A tryptophan in a loop of the ribosome maturation factor RimM is the most distinctive residue of the site examined here. Beside it lie strands bearing leucine, valine and phenylalanine side chains, which a 64-residue minibinder covers.

Target sequence: METIDKNSCQKIGYFQKPHGIKGALSLIFEPQYDLSLEREPTLFLELDGLLVPFFISPEGLRFRSAESAIVQLDWVDNEEQARKLSGVSVFLKEEDLVEPEEEFTVHHLVGFSVSDPQIGQIGTIERVEDYGGNLLFQIQCQGKEVLVPFNEELLIALDEDAKTMVLQCPEGIFDLE

Starting binder: RRYRVPADAVEFSNPRARERFRGRTLIAVLTPLADDNIAHLAVRAPGGPEYFLARARLEDLEPL

This is the structural model for those sequences.
């Protein structure tokens, strides 16, 4: 194959139009690729059926929204050059994709088994409560309900397939209700 | 349309590609960024799977 294998690259968006006079381009992209783009990876542009690698210039990436960014590419230095890339599809190598952090839709966590590295198995999440942006898991533990405060920094591991979670619980939480 | 170009006659956007292709003749295809004098090229080794971005003078390209 004279082109890069499509199974090794993923389309993430396209260049909409030039931005400014120095060759920057407006990139429209699927939101799940924002973390991948933050790494400033090589961008593969589809030009006449070929995937051609371009590099983002130093400090050449600036997000404008969840679905758009301004991109300055090396060797694309003026508006005329940028205009020639309008409508071009943009790909990343699969190896350069960063898995999106799962946004915690915290209600899908109901039914998960929770453990703590020091304590071991704790119990199952029965409810999630939101008190002014403060999330609490209501966990059934040995016939009692325990309220465990949650934030992402306490999460050690999550297994969606097994429906299990390892959480660093605050000390003393099981002494109170 | 394809061209041949000596690797020594192109500038690579990726500087590591220069060492990889030192002394070789590459297959090149023009990109939309090409103009009358300086071409932005997609280049590869003969039989190679990967294209690289390069620039060369149009006069240094040999049509295939």
């Amino acid at each position: 194959m004279e082109t890069i294998d499509k199974n090794s690259c993923q389309k993430i968006g396209y260049f909409q139009k030039p931005h400014g006079i120095k060759g920057a381009l407006s990139l429209i992209f699927e939101p799940q690729y924002d973390l991948s783009l933050e790494r400033e990876p090589t961008l593969f542009l589809e030009l006449d059926g070929l995937l051609v690698p371009f590099f983002i210039s130093p400090e050449g990436l600036r997000f404008r929204s969840a679905e758009s960014a301004i991109v300055q590419l090396d060797w694309v230095d003026n508006e005329e050059q940028a205009r020639k890339l309008s409508g071009v599809s943009v790909f990343l190598k699969e190896e350069d994709l960063v898995e999106p952090e799962e946004e915690f839709t915290v209600h899908h966590l109901v039914g998960f088994s929770v453990s703590d590295p020091q304590i071991g198995q704790i119990g199952t999440i029965e409810r999630v409560e939101d008190y002014g942006g403060n999330l609490l898991f209501q966990i059934q533990c040995q016939g009692k309900e325990v309220l465990v405060p949650f934030n992402e920094e306490l999460l050690i591991a999550l297994d969606e397939d097994a429906k299990t979670m390892v959480l660093q619980c605050p000390e003393g939480i099981f002494d109170l209700e | 349309r394809r061209y041949r170009v000596p690797a020594d006659a192109v500038e690579f956007s990726n500087p590591r590609a220069r060492e990889r292709f030192r002394g070789r003749t590459l297959i090149a295809v023009l990109t939309p960024l090409a103009d009358d004098n300086i071409a932005h090229l997609a280049v590869r080794a003969p039989g190679g799977p990967e294209y690289f971005l390069a620039r060369a003078r149009l006069e240094d390209l040999e049509p295939l």

Nothing is measured in a laboratory: structures and outcomes alike are computed predictions.

Initially, binder residues Glu11, Ser13, His40, Leu53 and Arg55 surround the tryptophan, target Trp75, while binder Leu33 rests against target Phe54, Gln81, Lys84 and Leu85. Each trial makes substitutions in the best binder so far, called the baseline.

## Trial 1

The pair p.Arg2Lys and p.Tyr51Asn is evaluated first, and the result is a looser predicted binder than the baseline. Binder position 2 has no stable target contact in either form. On the binder's fourth strand, Tyr51 lies against target Thr3 and Leu50, whereas asparagine hydrogen-bonds to the backbone of target Leu51. Binder His40 also loses its hydrogen bond to the target Trp75 backbone. The new bond may not repay these losses.

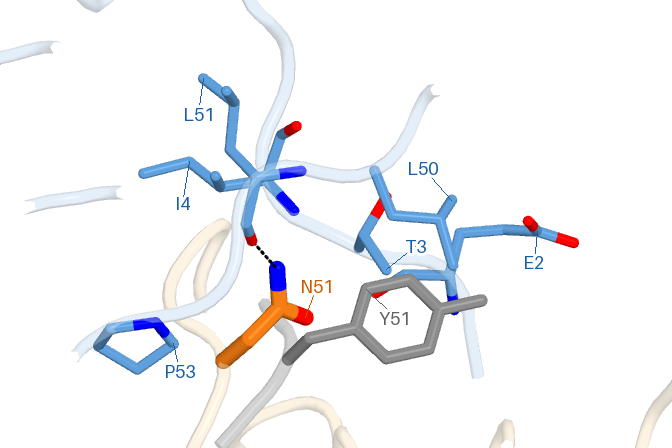
Binder p.Tyr51Asn, with the old side chain gray and the new one orange, near target Thr3, Leu50 and Leu51 in blue. Here and below, any dashes link polar atoms that lie close in one sampled model; the text goes by what most predictions agree on, which may be fewer bonds.

## Trial 2

The thing to know about p.Leu33Tyr, p.His40Tyr and p.Leu53Tyr is that together they greatly weaken the predicted interaction. All three original residues touch target Phe54 or Trp75, and the variant cannot be placed reliably. Crowding by the larger rings is plausible, but no single tyrosine can be blamed.

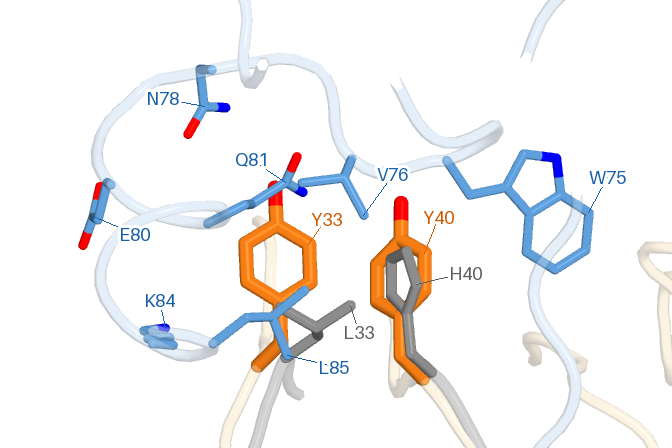
Binder p.Leu33Tyr and p.His40Tyr, overlaid on the baseline pose, near target Trp75, Gln81, Lys84 and Leu85.

## Trial 3

In the variant with p.Ser13Gln, p.Leu53Arg and p.Leu58Arg, the modelled association is stronger than in the baseline. In a binder loop, Gln13 retains serine's contacts with target Phe55 and Trp75, adds Phe54, and hydrogen-bonds to the backbone of target Pro53 and Phe55. On the fourth strand, binder Arg53 preserves leucine's packing against target Val52, Phe54 and Trp75 while hydrogen-bonding to the backbone of target Asp74. Binder position 58 makes no lasting contact.

Long side chains with polar tips probably suit this surface because they cover hydrophobic groups and also reach exposed backbone, although neither substitution is isolated. The gain comes despite the loss of the binder's His40 hydrogen bond, its Glu50 salt bridge to target Lys93 and its Tyr51 contact with target Thr3. All three substitutions are carried forward.

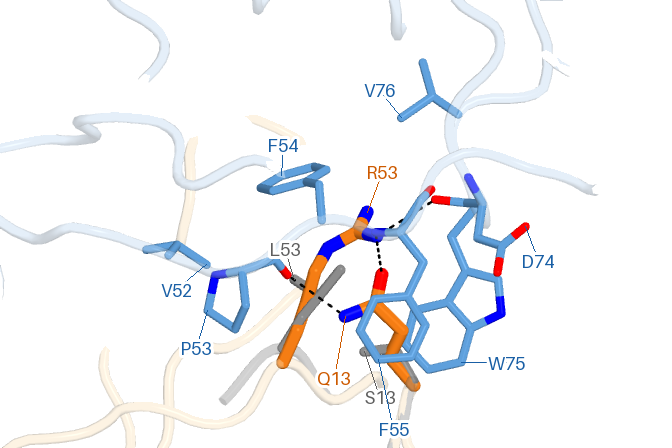
Binder p.Leu53Arg and p.Ser13Gln with target Pro53, Phe54, Phe55, Asp74 and Trp75.

## Trial 4

With p.Asn14Val, p.Pro49Trp and p.Tyr51Ile on the binder, predicted affinity roughly matches the baseline. Binder Val14 touches target Phe55 as asparagine does, binder Trp49 gains contact with target Glu2, and binder position 51 shifts from target Leu50 to Pro53. Binder Gln13 loses its hydrogen bonds to the target backbone, so added packing may offset lost polar contacts. The baseline is unchanged.

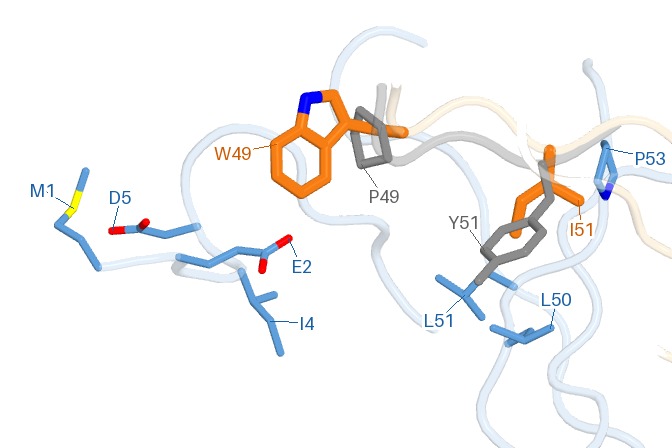
Binder p.Tyr51Ile and p.Pro49Trp near target Glu2, Leu50 and Pro53.

## Trial 5

Together, p.Glu11Phe, p.Glu50Lys and p.Ala54Trp are strongly unfavorable for predicted binding. In the baseline, binder Glu11 leans on target Trp75, binder Ala54 grazes it, and binder Glu50 has no steady partner. No dependable complex emerges for the variant. The aromatic rings may crowd the target tryptophan, and the new lysine may repel target Lys93.

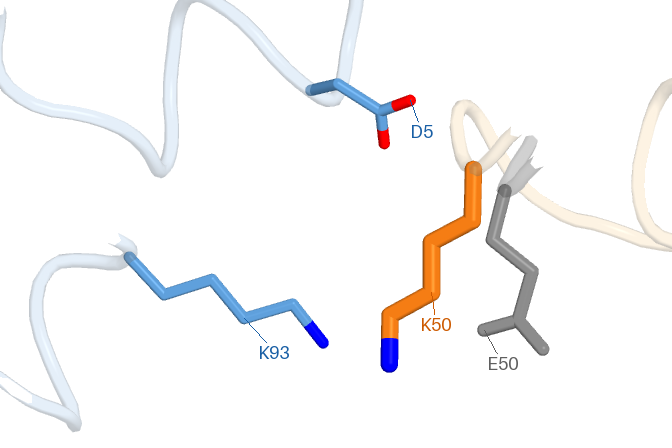
Binder p.Glu50Lys, overlaid on the baseline pose, near target Asp5 and Lys93.

## Trial 6

Here p.Asn14Asp is evaluated alone, and the resulting design is predicted to bind more tightly than the baseline. This binder loop residue lies against target Phe55 before and after. Aspartate adds a negative charge with little change in shape, but the contacts do not explain the gain. The substitution joins the baseline.

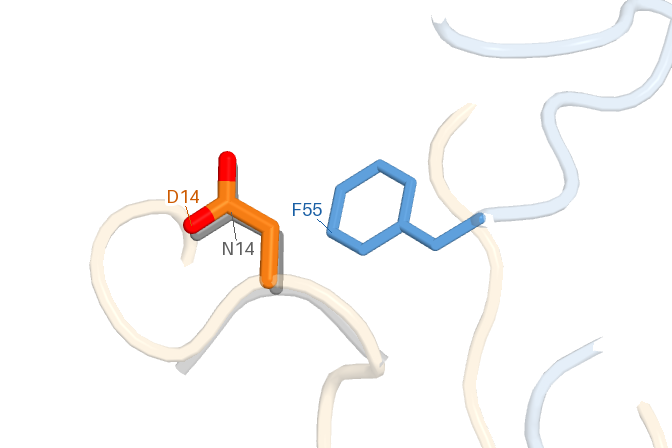
Binder p.Asn14Asp beside target Phe55.

## Trial 7

The effect of p.Gln13Leu with p.Asp14Ala is to weaken the computed interaction sharply. Binder Leu13 touches target Phe55, Asp74 and Trp75, but its side chain cannot form glutamine's hydrogen bonds, and binder Ala14 loses contact with target Phe55. Binder Arg53 also trades target Val52 for Pro53 and loses its bond to Asp74, while binder His40 leaves target Trp75. Removing the polar pair thus appears to disturb its neighbors too.

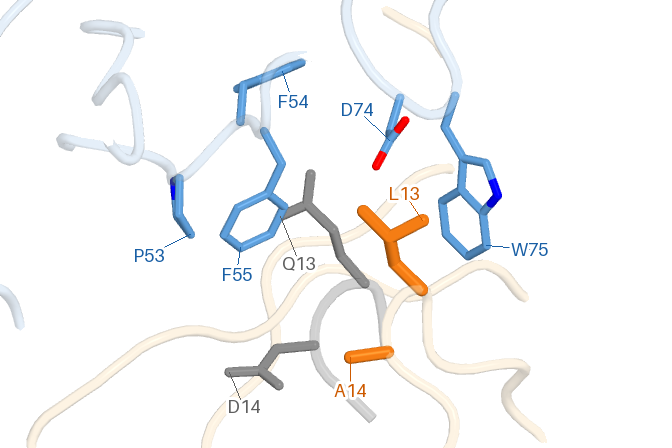
Binder p.Gln13Leu and p.Asp14Ala near target Pro53, Phe55, Asp74 and Trp75.

## Trial 8

In the variant with p.Leu33Phe, p.Glu50Gln and p.Arg55Ile, predicted binding is far weaker than in the baseline. Beforehand, binder Leu33 sits against target Phe54, Gln81 and Leu85, binder Arg55 against target Trp75, and binder Glu50 just reaches target Lys93. The variant's placement is uncertain. A rigid ring may fit the leucine's niche poorly, or isoleucine may fail to replace arginine against the tryptophan.

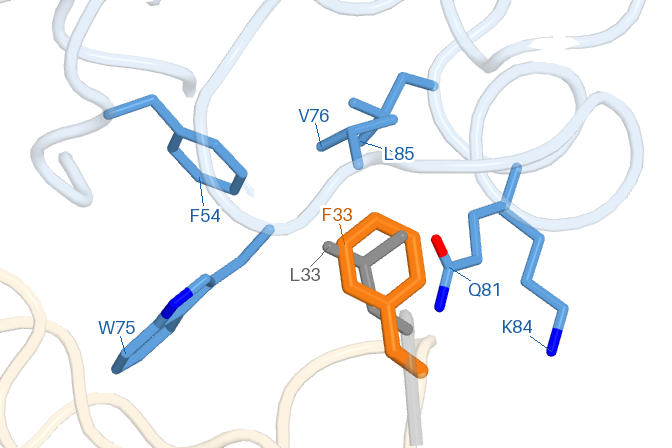
Binder p.Leu33Phe among target Phe54, Gln81, Lys84 and Leu85.

## Trial 9

With p.Leu33Met, p.Gly48Asp and p.Arg55Val on the binder, expected affinity falls far below the baseline. Again no reliable arrangement is found. Binder Gly48 has no regular target contact, though its loop may need glycine's flexibility. The overlap with trial 8 suggests that the packing of binder Leu33 or Arg55 matters, without distinguishing between them.

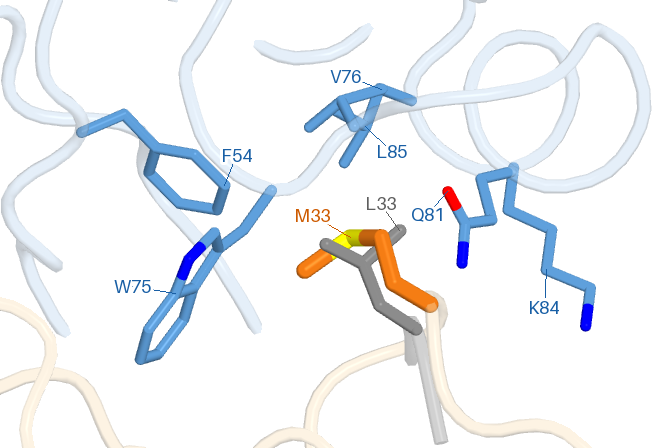
Binder p.Leu33Met among target Phe54, Gln81, Lys84 and Leu85.

## Trial 10

The combination of p.Ala34Ser and p.Phe52Leu is favorable for predicted binding. In a binder loop, Ala34 makes a backbone hydrogen bond to target Lys84, which serine only brushes. Binder position 52, on the fourth strand, scarcely meets target Pro53 in either form. Elsewhere, binder Glu50 regains its salt bridge with target Lys93, and binder His40 loosens from target Trp75. The local contacts do not account for the improvement, which may be indirect. Both substitutions are retained.

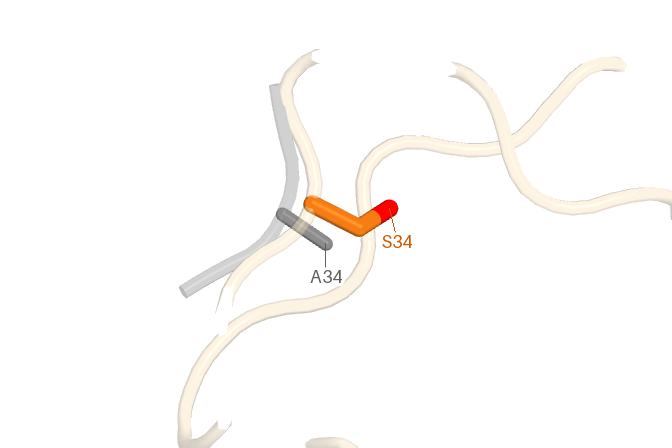
Binder p.Ala34Ser, with no target residue near enough to be drawn.

## Trial 11

When p.Ala42Val and p.Tyr51Leu are evaluated, the result is predicted to bind about as tightly as the baseline. On the binder's third strand, Val42 meets target Val52 more fully than alanine does, and binder Leu51 keeps tyrosine's contact with target Leu50. However, binder Val29 leaves target Leu50 and the binder's Glu50 salt bridge disappears. These changes may cancel, and neither substitution is kept.

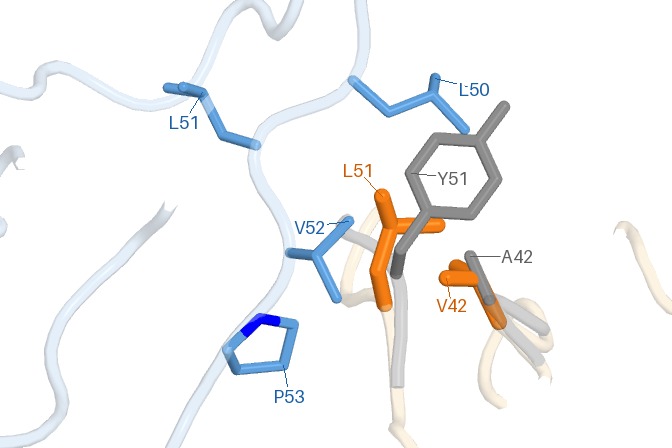
Binder p.Tyr51Leu and p.Ala42Val along target Leu50, Leu51, Val52 and Pro53.

## Trial 12

What p.Gln13Phe and p.Arg53His do together is weaken the modelled interaction severely. Both rings still lie against target Phe54 and Trp75, and binder His40 returns to that tryptophan. Yet binder position 13 loses its hydrogen bonds, and binder His53 bonds to the backbone of target Pro53 instead of Asp74. Since packing largely survives, the reach and polar tips of glutamine and arginine are probably what is missing.

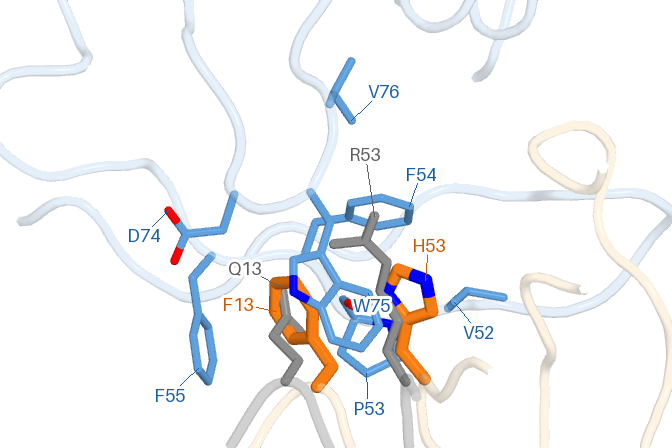
Binder p.Arg53His and p.Gln13Phe with target Pro53, Phe54, Phe55, Asp74 and Trp75.

## Trial 13

In the variant with p.Glu11Ala, p.His40Arg and p.Ala54Val, the computed association is much weaker than in the baseline. All three positions border target Trp75, with binder Glu11 in firm contact and the others marginal. The variant has no trustworthy pose, so lost packing at binder position 11 and crowding at 40 or 54 remain conjectures.

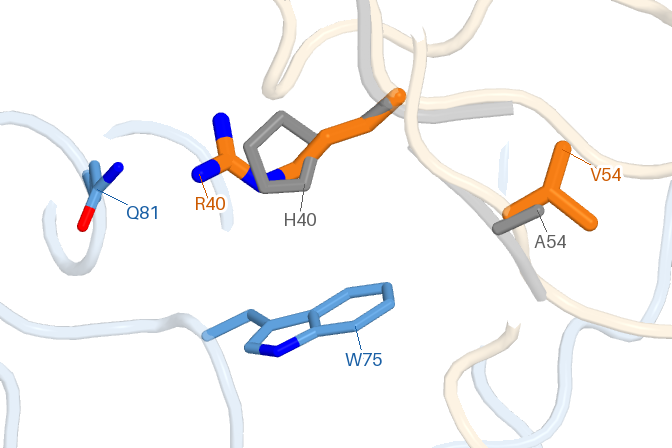
Binder p.His40Arg and p.Ala54Val, overlaid on the baseline pose, near target Trp75 and Gln81.

## Trial 14

With p.Asp14Val, p.Arg53Val and p.Arg55Phe on the binder, predicted affinity drops steeply. The original residues contact the target's aromatic patch, including Phe55 and Trp75, but the new contacts cannot be assigned. Valine at binder position 53 cannot reproduce arginine's side-chain bond to target Asp74, which is one possible cause among several.

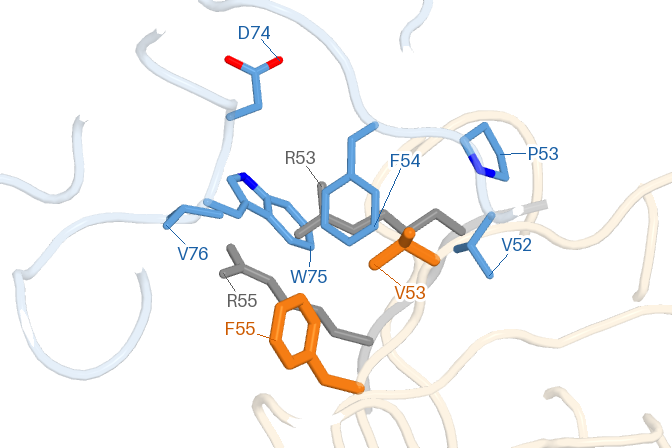
Binder p.Arg53Val and p.Arg55Phe near target Val52, Phe54, Asp74 and Trp75.

## Trial 15

Jointly, p.Glu50Met, p.Ala54Ser and p.Arg55Glu are highly unfavorable for modelled binding. No convincing pose results. Methionine cannot maintain the salt bridge to target Lys93, serine adds polarity at the edge of target Trp75, and glutamate reverses a positive charge beside that ring. Aromatic faces generally favor cations, so the reversal may contribute.

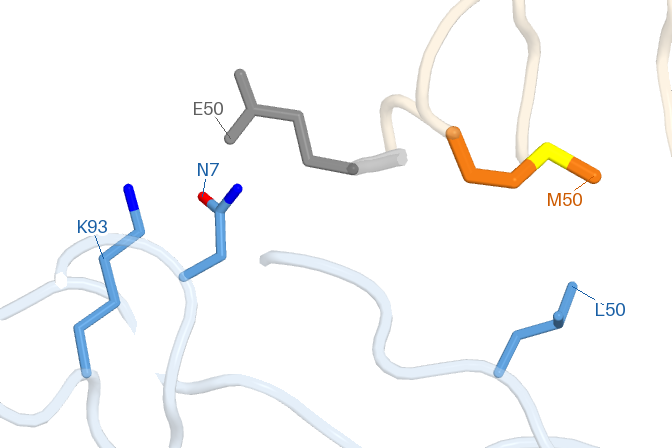
Binder p.Glu50Met, overlaid on the baseline pose, near target Asn7, Leu50 and Lys93.

## What the predictions favor

The best design is that of trial 10, carrying p.Ser13Gln, p.Asn14Asp, p.Ala34Ser, p.Phe52Leu, p.Leu53Arg and p.Leu58Arg. Its interface is confidently modelled, and its predicted binding is far better than that of the starting binder.

Final binder: RRYRVPADAVEFQDPRARERFRGRTLIAVLTPLSDDNIAHLAVRAPGGPEYLRARARREDLEPL

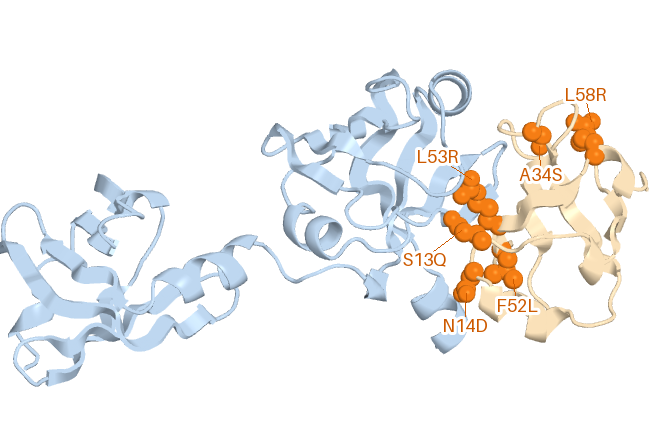
The final complex, with the target pale blue, the binder pale orange and side chains that differ from the start as orange spheres.

The predictions favor a binder that covers target Phe54, Phe55 and Trp75 with long polar side chains. Binder Gln13 and Arg53 combine packing with hydrogen bonds to the target backbone, while binder Glu11 and Arg55 flank the tryptophan. Aspartate at binder position 14 is the only individually isolated gain.

Binder Leu33 supplies hydrophobic packing at target Phe54 and Leu85, binder Val29 and Tyr51 cover target Leu50, and binder Thr31 and Pro32 meet target Leu47. Binder position 51 accepts isoleucine or leucine in the combinations tried, and the salt bridge from binder Glu50 appears dispensable.

The predictions disfavor hydrophobic replacements for binder Gln13, aromatic or short replacements for Arg53, larger residues at positions 40 and 54, and the loss of Glu11, Leu33 or Arg55. Each of these cautions rests on substitutions made in combination.